Target, an ATP-cone domain-containing protein from the Microgenomates group: MEIQVRKRDGNLEPWSYDKLVAAIGKAGIPVQEAEEIASSVQSWAQQSAVDGNIDSTQIRDKVIEALKSQFPSESRNFETYKKE

Starting nanobody (VHH), numbered sequentially along the chain: DVQLVESGGGLVQPGGSLRLSCAASGFTSSSYAMGWFRQAPGKEREFIGAINWKFLITYYADSEQGRFTISRDNSKNTLYLQMNSLRPEDTAVYYCAKQKSISGDPFSVDGYAYWGQGTLVTVSS

Computed backbone of the complex, before any changes:
């Protein structure tokens, strides 16, 4: 299944697991946990996409939700990064 | 061995609430999903929702529209399903399940390898 990410400017880009892992890692998350979160968010995105599209803000919010339970400080870092 | 035991089912009036529990044992904390499904007589098992066990990412069937909440007790291996605004159409046997592998589809029966025996919920006046 191929998913497209709708960016805030309206442009579409293909889903990238590696980009998501990298983005989570920038918040200070160890690589193994970043991969586990990205995998879980990918599964969620595949089911939540509408006509194969999912908003980048929905992805961001789901990552923040995942981070709050195990990585509360890092979730705040992720929130302040905004589009990263 | 993984063991899953549902409880909390019963008879409830329309508009009422129930909280179902799933006592889980035989596995350690993981990033695998655990889910709730239901099966009305003569129908296939229907996905209700799931939670990633480690990171608490929740997934819900579109049809539930915020009436149901899935959660986990951090101090216990217990999965919960809070059901509000119950309707007669919610009458079913409710099952908890544990995902087959991290790459499995958490929205499909086929993505789950371990199942409880179920708890009956009857919504009737």

All structures and effects on binding were predicted by a model rather than measured.

## Design 1

The first mutation was F55->W in the binder's CDR2. F55 had no assignable contacts, since the starting nanobody could not be placed reliably on the target.

The mutation was predicted to boost binding, and this design became the incumbent. W55 lay against target E33, E36, I37, A66, Q70 and F71 and hydrogen-bonded to E36. The indole probably suited this junction of helices and loop by offering both a broad nonpolar face and an NH donor, which phenylalanine lacks.

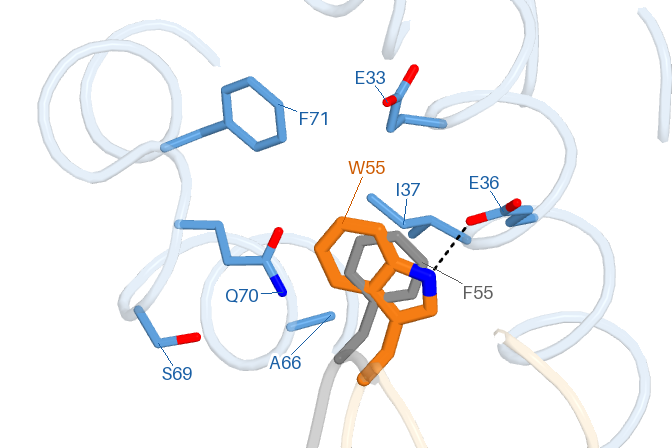
F55->W, with the old side chain gray, the new one orange and target residues, including E36, I37 and F71, blue. Dashes in these pictures mark polar contacts in a single prediction; the text counts only contacts that most of the models share.

## Design 2

W55->R put a flexible cation in place of the binder's indole, which touched target E33, E36 and their nonpolar neighbours.

By the model, this design was far less likely to bind, and W55 stayed. No dependable pose emerged. Although arginine could in principle pair with the glutamates, it probably covered target I37, A66 and F71 poorly.

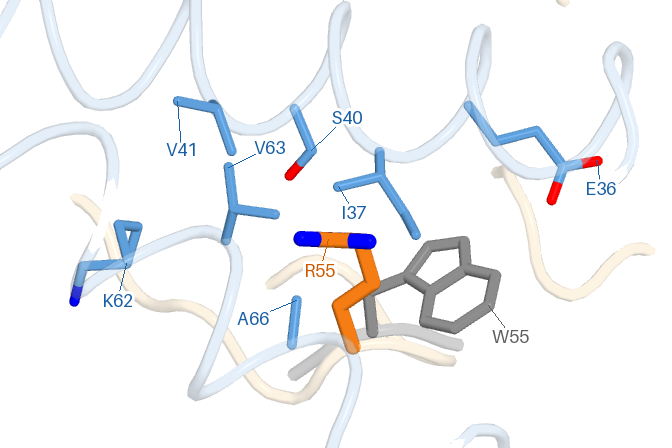
W55->R overlaid on the incumbent's pose, near target E36, I37 and A66.

## Design 3

K54->Y + W55->H + F107->H altered the binder's K54 salt bridge to target E36, the W55 patch, and the CDR3 contact of F107 with target S43 and Q47.

The result was a much poorer predicted binder and was dropped. Its placement was uncertain. Losing the charge and shrinking two hydrophobic rings could each have contributed.

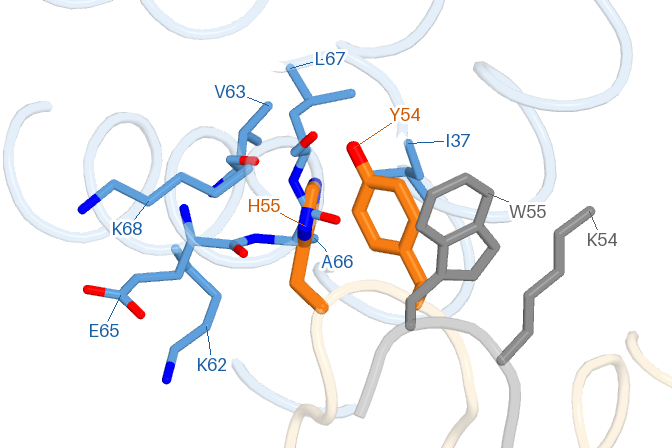
W55->H and K54->Y superimposed on the incumbent's pose, with target I37, K62 and A66.

## Design 4

N52->P + K54->S + I57->L fell entirely within CDR2. Binder N52 had touched target S40, K54 had paired with target E36, and I57 had nestled among target S40, V41, W44, K62 and A66.

Together the mutations were predicted to diminish binding sharply, so the incumbent held. The model found no convincing arrangement. Proline may have distorted the loop, though the missing charge or leucine's different branching could also have mattered.

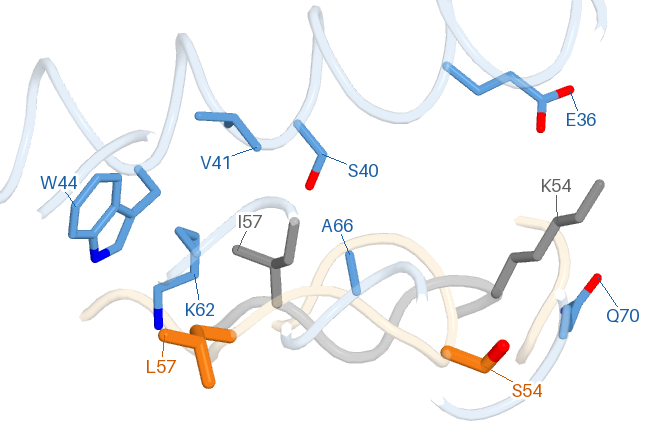
I57->L and K54->S laid onto the incumbent's pose, beside target E36, S40 and W44.

## Design 5

The binder next received S31->R + I57->K + Y59->T. S31 in CDR1 had touched target E36, and I57 the patch around target V41. Y59 had hydrogen-bonded to target S40 while resting on S43 and W44.

Binding became far less likely, by the model, and the set was discarded. No contacts could be trusted. Plausible costs included a lysine on a partly nonpolar surface beside target K62 and the loss of tyrosine's reach.

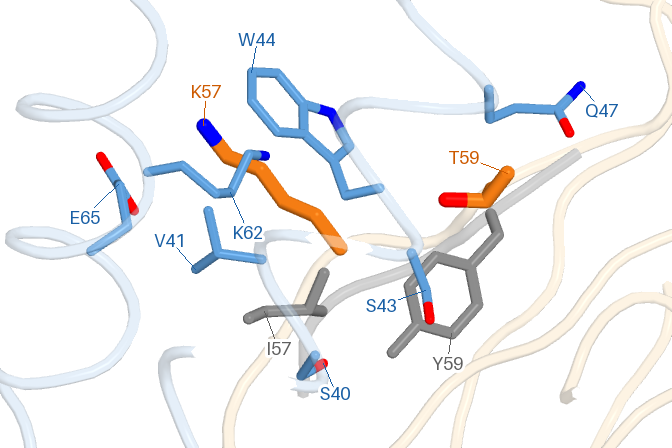
I57->K and Y59->T overlaid on the incumbent's pose, with target S40, W44 and K62.

## Design 6

Y59->Q alone removed the binder's phenol ring from target S40, S43 and W44.

This made a poorer predicted binder, and Y59 was retained. The complex had no well-defined pose. Glutamine can still form hydrogen bonds, which suggested that the ring's packing along the target helix mattered.

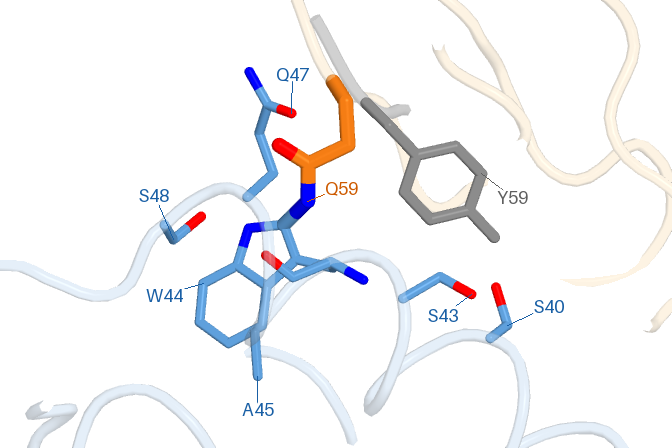
Y59->Q beside target S40, S43, W44 and Q47.

## Design 7

S31->N lengthened the binder's CDR1 side chain that touched target E36.

The design was more likely to bind, by the model, and took over as the incumbent. N31 still touched target E36, while binder N52 lost contact with target S40 and binder I102 with target E36. These contacts did not explain the gain.

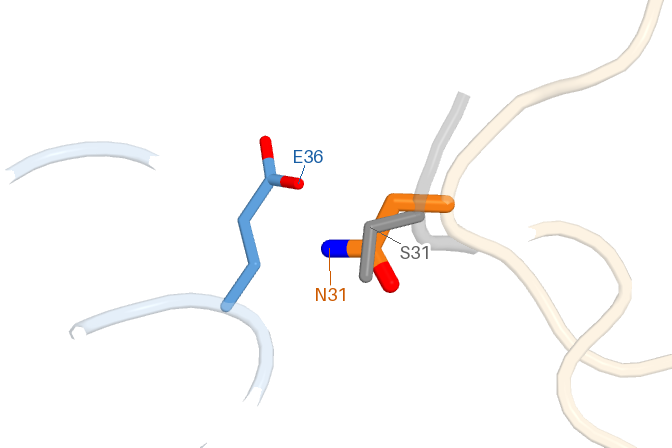
S31->N next to target E36.

## Design 8

W55->Q + F107->L replaced two binder aromatics, the first seated around target I37 and F71, the second against target S43 and Q47.

The pair was predicted to diminish binding greatly and was not kept. The nanobody could no longer be positioned reliably. Loss of the indole was a likely cause, given design 2, but leucine's share was unresolved.

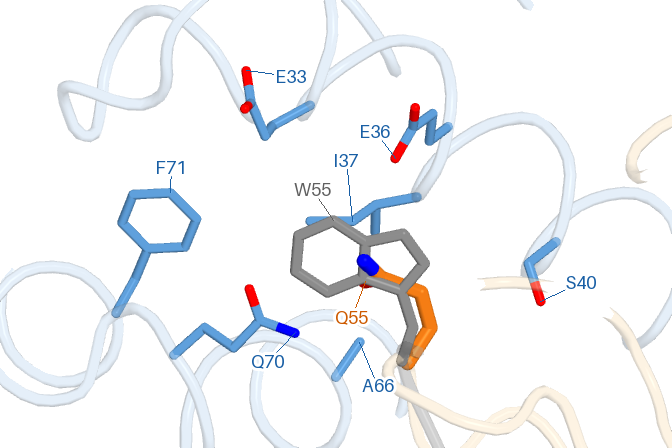
W55->Q superimposed on the incumbent's pose, among target E36, I37, Q70 and F71.

## Design 9

N31->Y + K54->V changed two binder neighbours of target E36. N31 had rested against it, and K54 had formed the salt bridge while also meeting target Q70 through packing and a backbone hydrogen bond.

A far poorer predicted binder resulted, leaving the incumbent in place. There was no credible pose to inspect. Valine could not supply the charge, and tyrosine may have been too bulky.

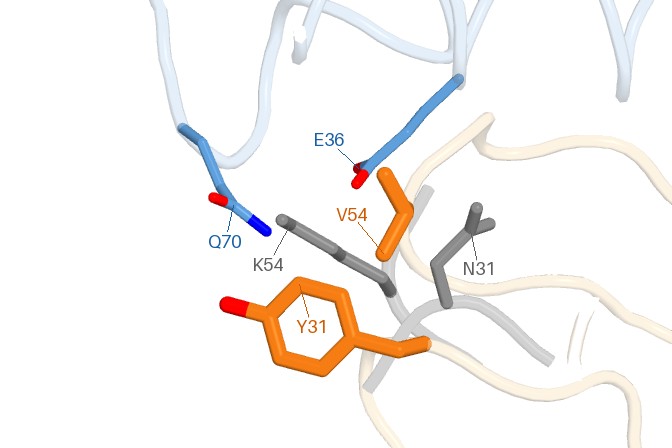
N31->Y and K54->V laid onto the incumbent's pose, with target E36 and Q70.

## Design 10

I102->T made a binder CDR3 position more polar. I102 had no persistent target contact in the incumbent.

Predicted binding was essentially unchanged, and the incumbent stood. T102 also stayed clear of the target, although binder N52 regained target S40. The position seemed to contribute little directly.

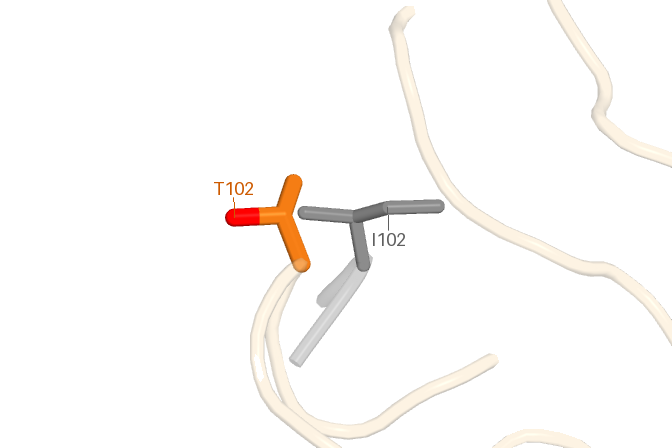
I102->T, with no target residue near enough to draw.

## Design 11

The next combination was A33->D + I102->T + F107->I. Of these binder residues, only F107 had consistently touched the target, at S43 and Q47.

This was a better predicted binder, and all three mutations entered the incumbent. D33 made no stable contact, T102 grazed target S39, and I107 kept target Q47. Binder N52 returned to target S40, while binder Y59 lost its hydrogen bond to that serine and reached target Q47. Since I102->T alone had been neutral, the gain probably involved one or both of the other mutations.

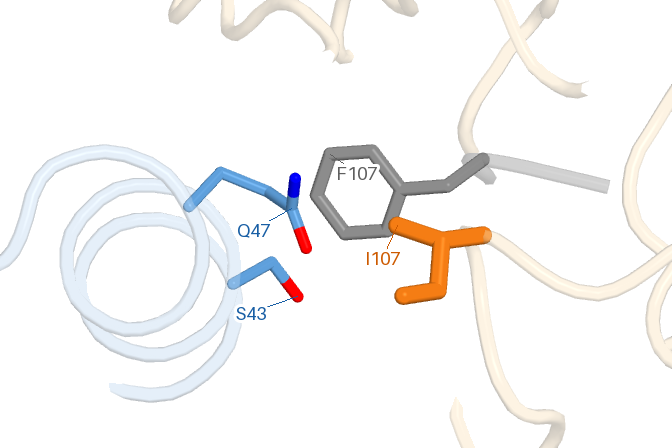
F107->I beside target S43 and Q47.

## Design 12

N31->S + W55->F restored two of the binder's starting residues. N31 had touched target E36, and W55 had hydrogen-bonded to it while covering the adjacent patch.

The reversions were predicted to diminish binding substantially and were rejected. S31 still reached target E36. F55 kept target E33, I37, A66, Q70 and F71 but lost E36 entirely. That pointed to a role for the indole NH, although design 7 suggested a cost at position 31 too.

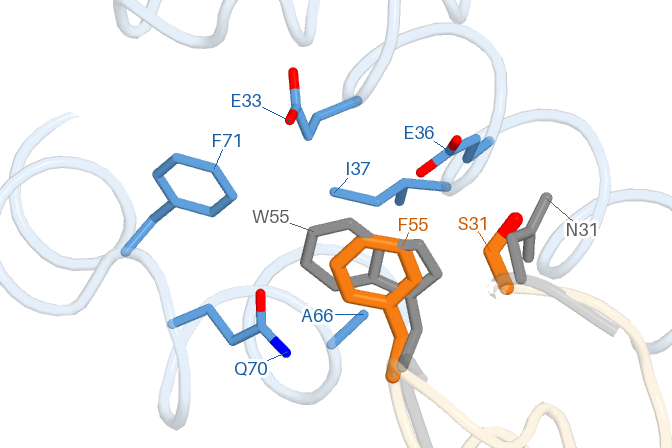
W55->F and N31->S with target E33, E36, I37 and F71.

## Design 13

N52->Q + I57->L made two conservative swaps in the binder. N52 had touched target S40, and I57 target S40, V41, W44, K62 and A66.

By the model, the design was much less likely to bind, so neither was carried forward. Q52 kept target S40, L57 lost only target W44, and binder P106 gained target S43. Such modest shifts hardly explained the drop, though CDR2 may have needed a precise shape here.

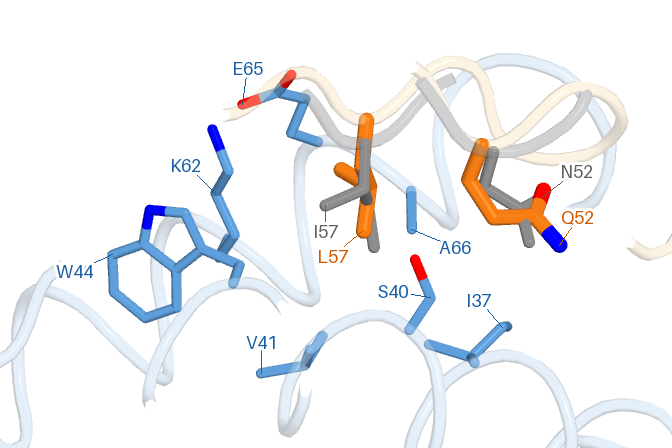
I57->L and N52->Q near target S40, V41, W44 and K62.

## Design 14

Q99->R + G104->K added positive charge to the binder's CDR3, where neither old residue had a lasting target contact.

The pair was predicted to boost binding and joined the incumbent. R99 hydrogen-bonded to target S43, whereas K104 found no steady partner. Binder Y60 gained a backbone hydrogen bond to target Q47, binder P106 met target Q46, and binder I57 lost target W44. Arginine's reach offered a plausible explanation, but its effect was not separated from lysine's.

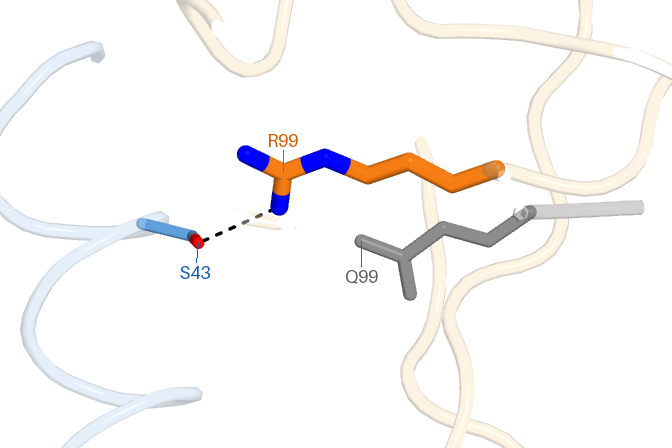
Q99->R next to target S43.

## Design 15

N52->R + I57->F + I107->V enlarged two binder side chains and trimmed another. They had touched, respectively, target S40, the S40, V41 and A66 patch, and Q47.

The design was a much poorer predicted binder and was set aside. R52 hydrogen-bonded to target S40, F57 kept its patch and added target K62, and V107 only brushed target Q47. Binder Y59 and K104 gained hydrogen bonds, but R99 lost its bond to target S43, and binder N31 and P106 lost target E36 and Q46. Extra bulk in CDR2 may have shifted the other loops.

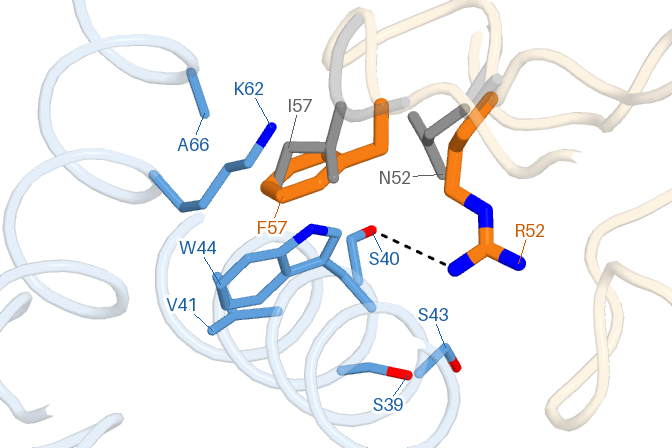
I57->F and N52->R among target S40, V41, K62 and A66.

## Design 16

N31->S + W55->F + I107->M changed the binder residues lying against target E36, the patch around I37, and Q47, respectively.

The model rated binding far less likely, and the incumbent remained. S31 scarcely reached target E36, F55 lost target E36 and Q70, and M107 had no stable contact. Binder Y32, D33 and N52 formed new hydrogen bonds, but the K54 salt bridge disappeared, as did the packing of N52 against target S40 and Y59 against target W44. As design 12 suggested, the reversions could have accounted for much of the loss.

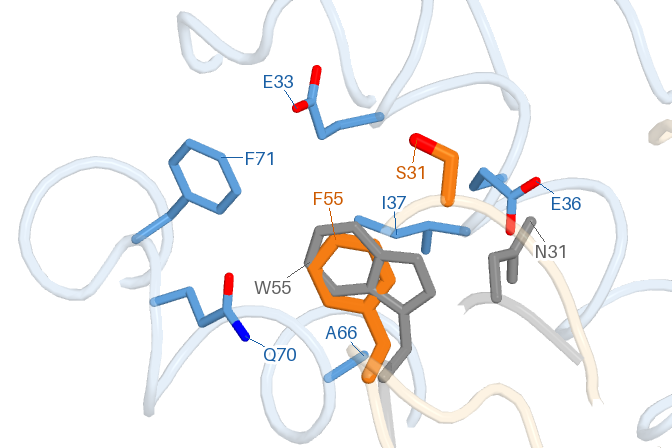
W55->F and N31->S beside target E36, I37, Q70 and F71.

## Final design

Design 14 was the best overall, a far better predicted binder than the start, with a confidently modelled interface. It carried S31->N + A33->D + F55->W + Q99->R + I102->T + G104->K + F107->I.

Final sequence: DVQLVESGGGLVQPGGSLRLSCAASGFTSSNYDMGWFRQAPGKEREFIGAINWKWLITYYADSEQGRFTISRDNSKNTLYLQMNSLRPEDTAVYYCAKRKSTSKDPISVDGYAYWGQGTLVTVSS

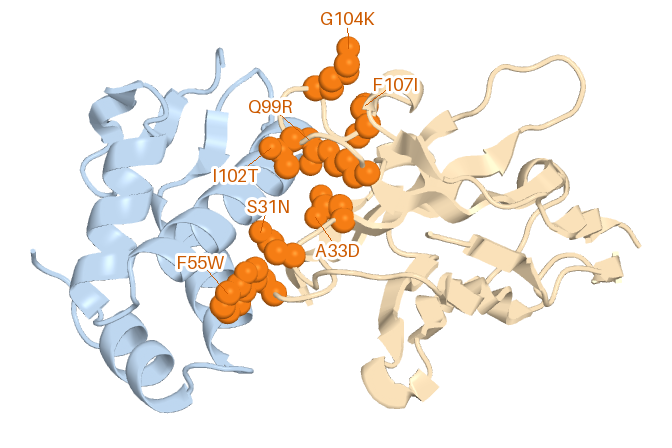
The final complex, with the target pale blue, the binder pale orange and side chains that differ from the start as orange spheres.

The predictions favored a binder anchored through CDR2. Tryptophan at 55 had the clearest support, covering the patch around target I37, A66 and F71 while hydrogen-bonding to E36. Binder K54 supplied a positive charge for that glutamate, and N31 was preferred to serine beside it. Further along the target helix, the model favored an aromatic binder Y59 over target S43, W44 and Q47.

On evidence from combined mutations only, it also favored a compact N52 and a branched I57 near target S40, a long donor such as R99 reaching target S43, and a hydrophobic I107 against target Q47. Binder D33, T102 and K104 had no established individual role. The changes to avoid, by these predictions, were replacing W55, removing the Y59 ring, and combinations that neutralized K54 or reshaped positions 52 and 57.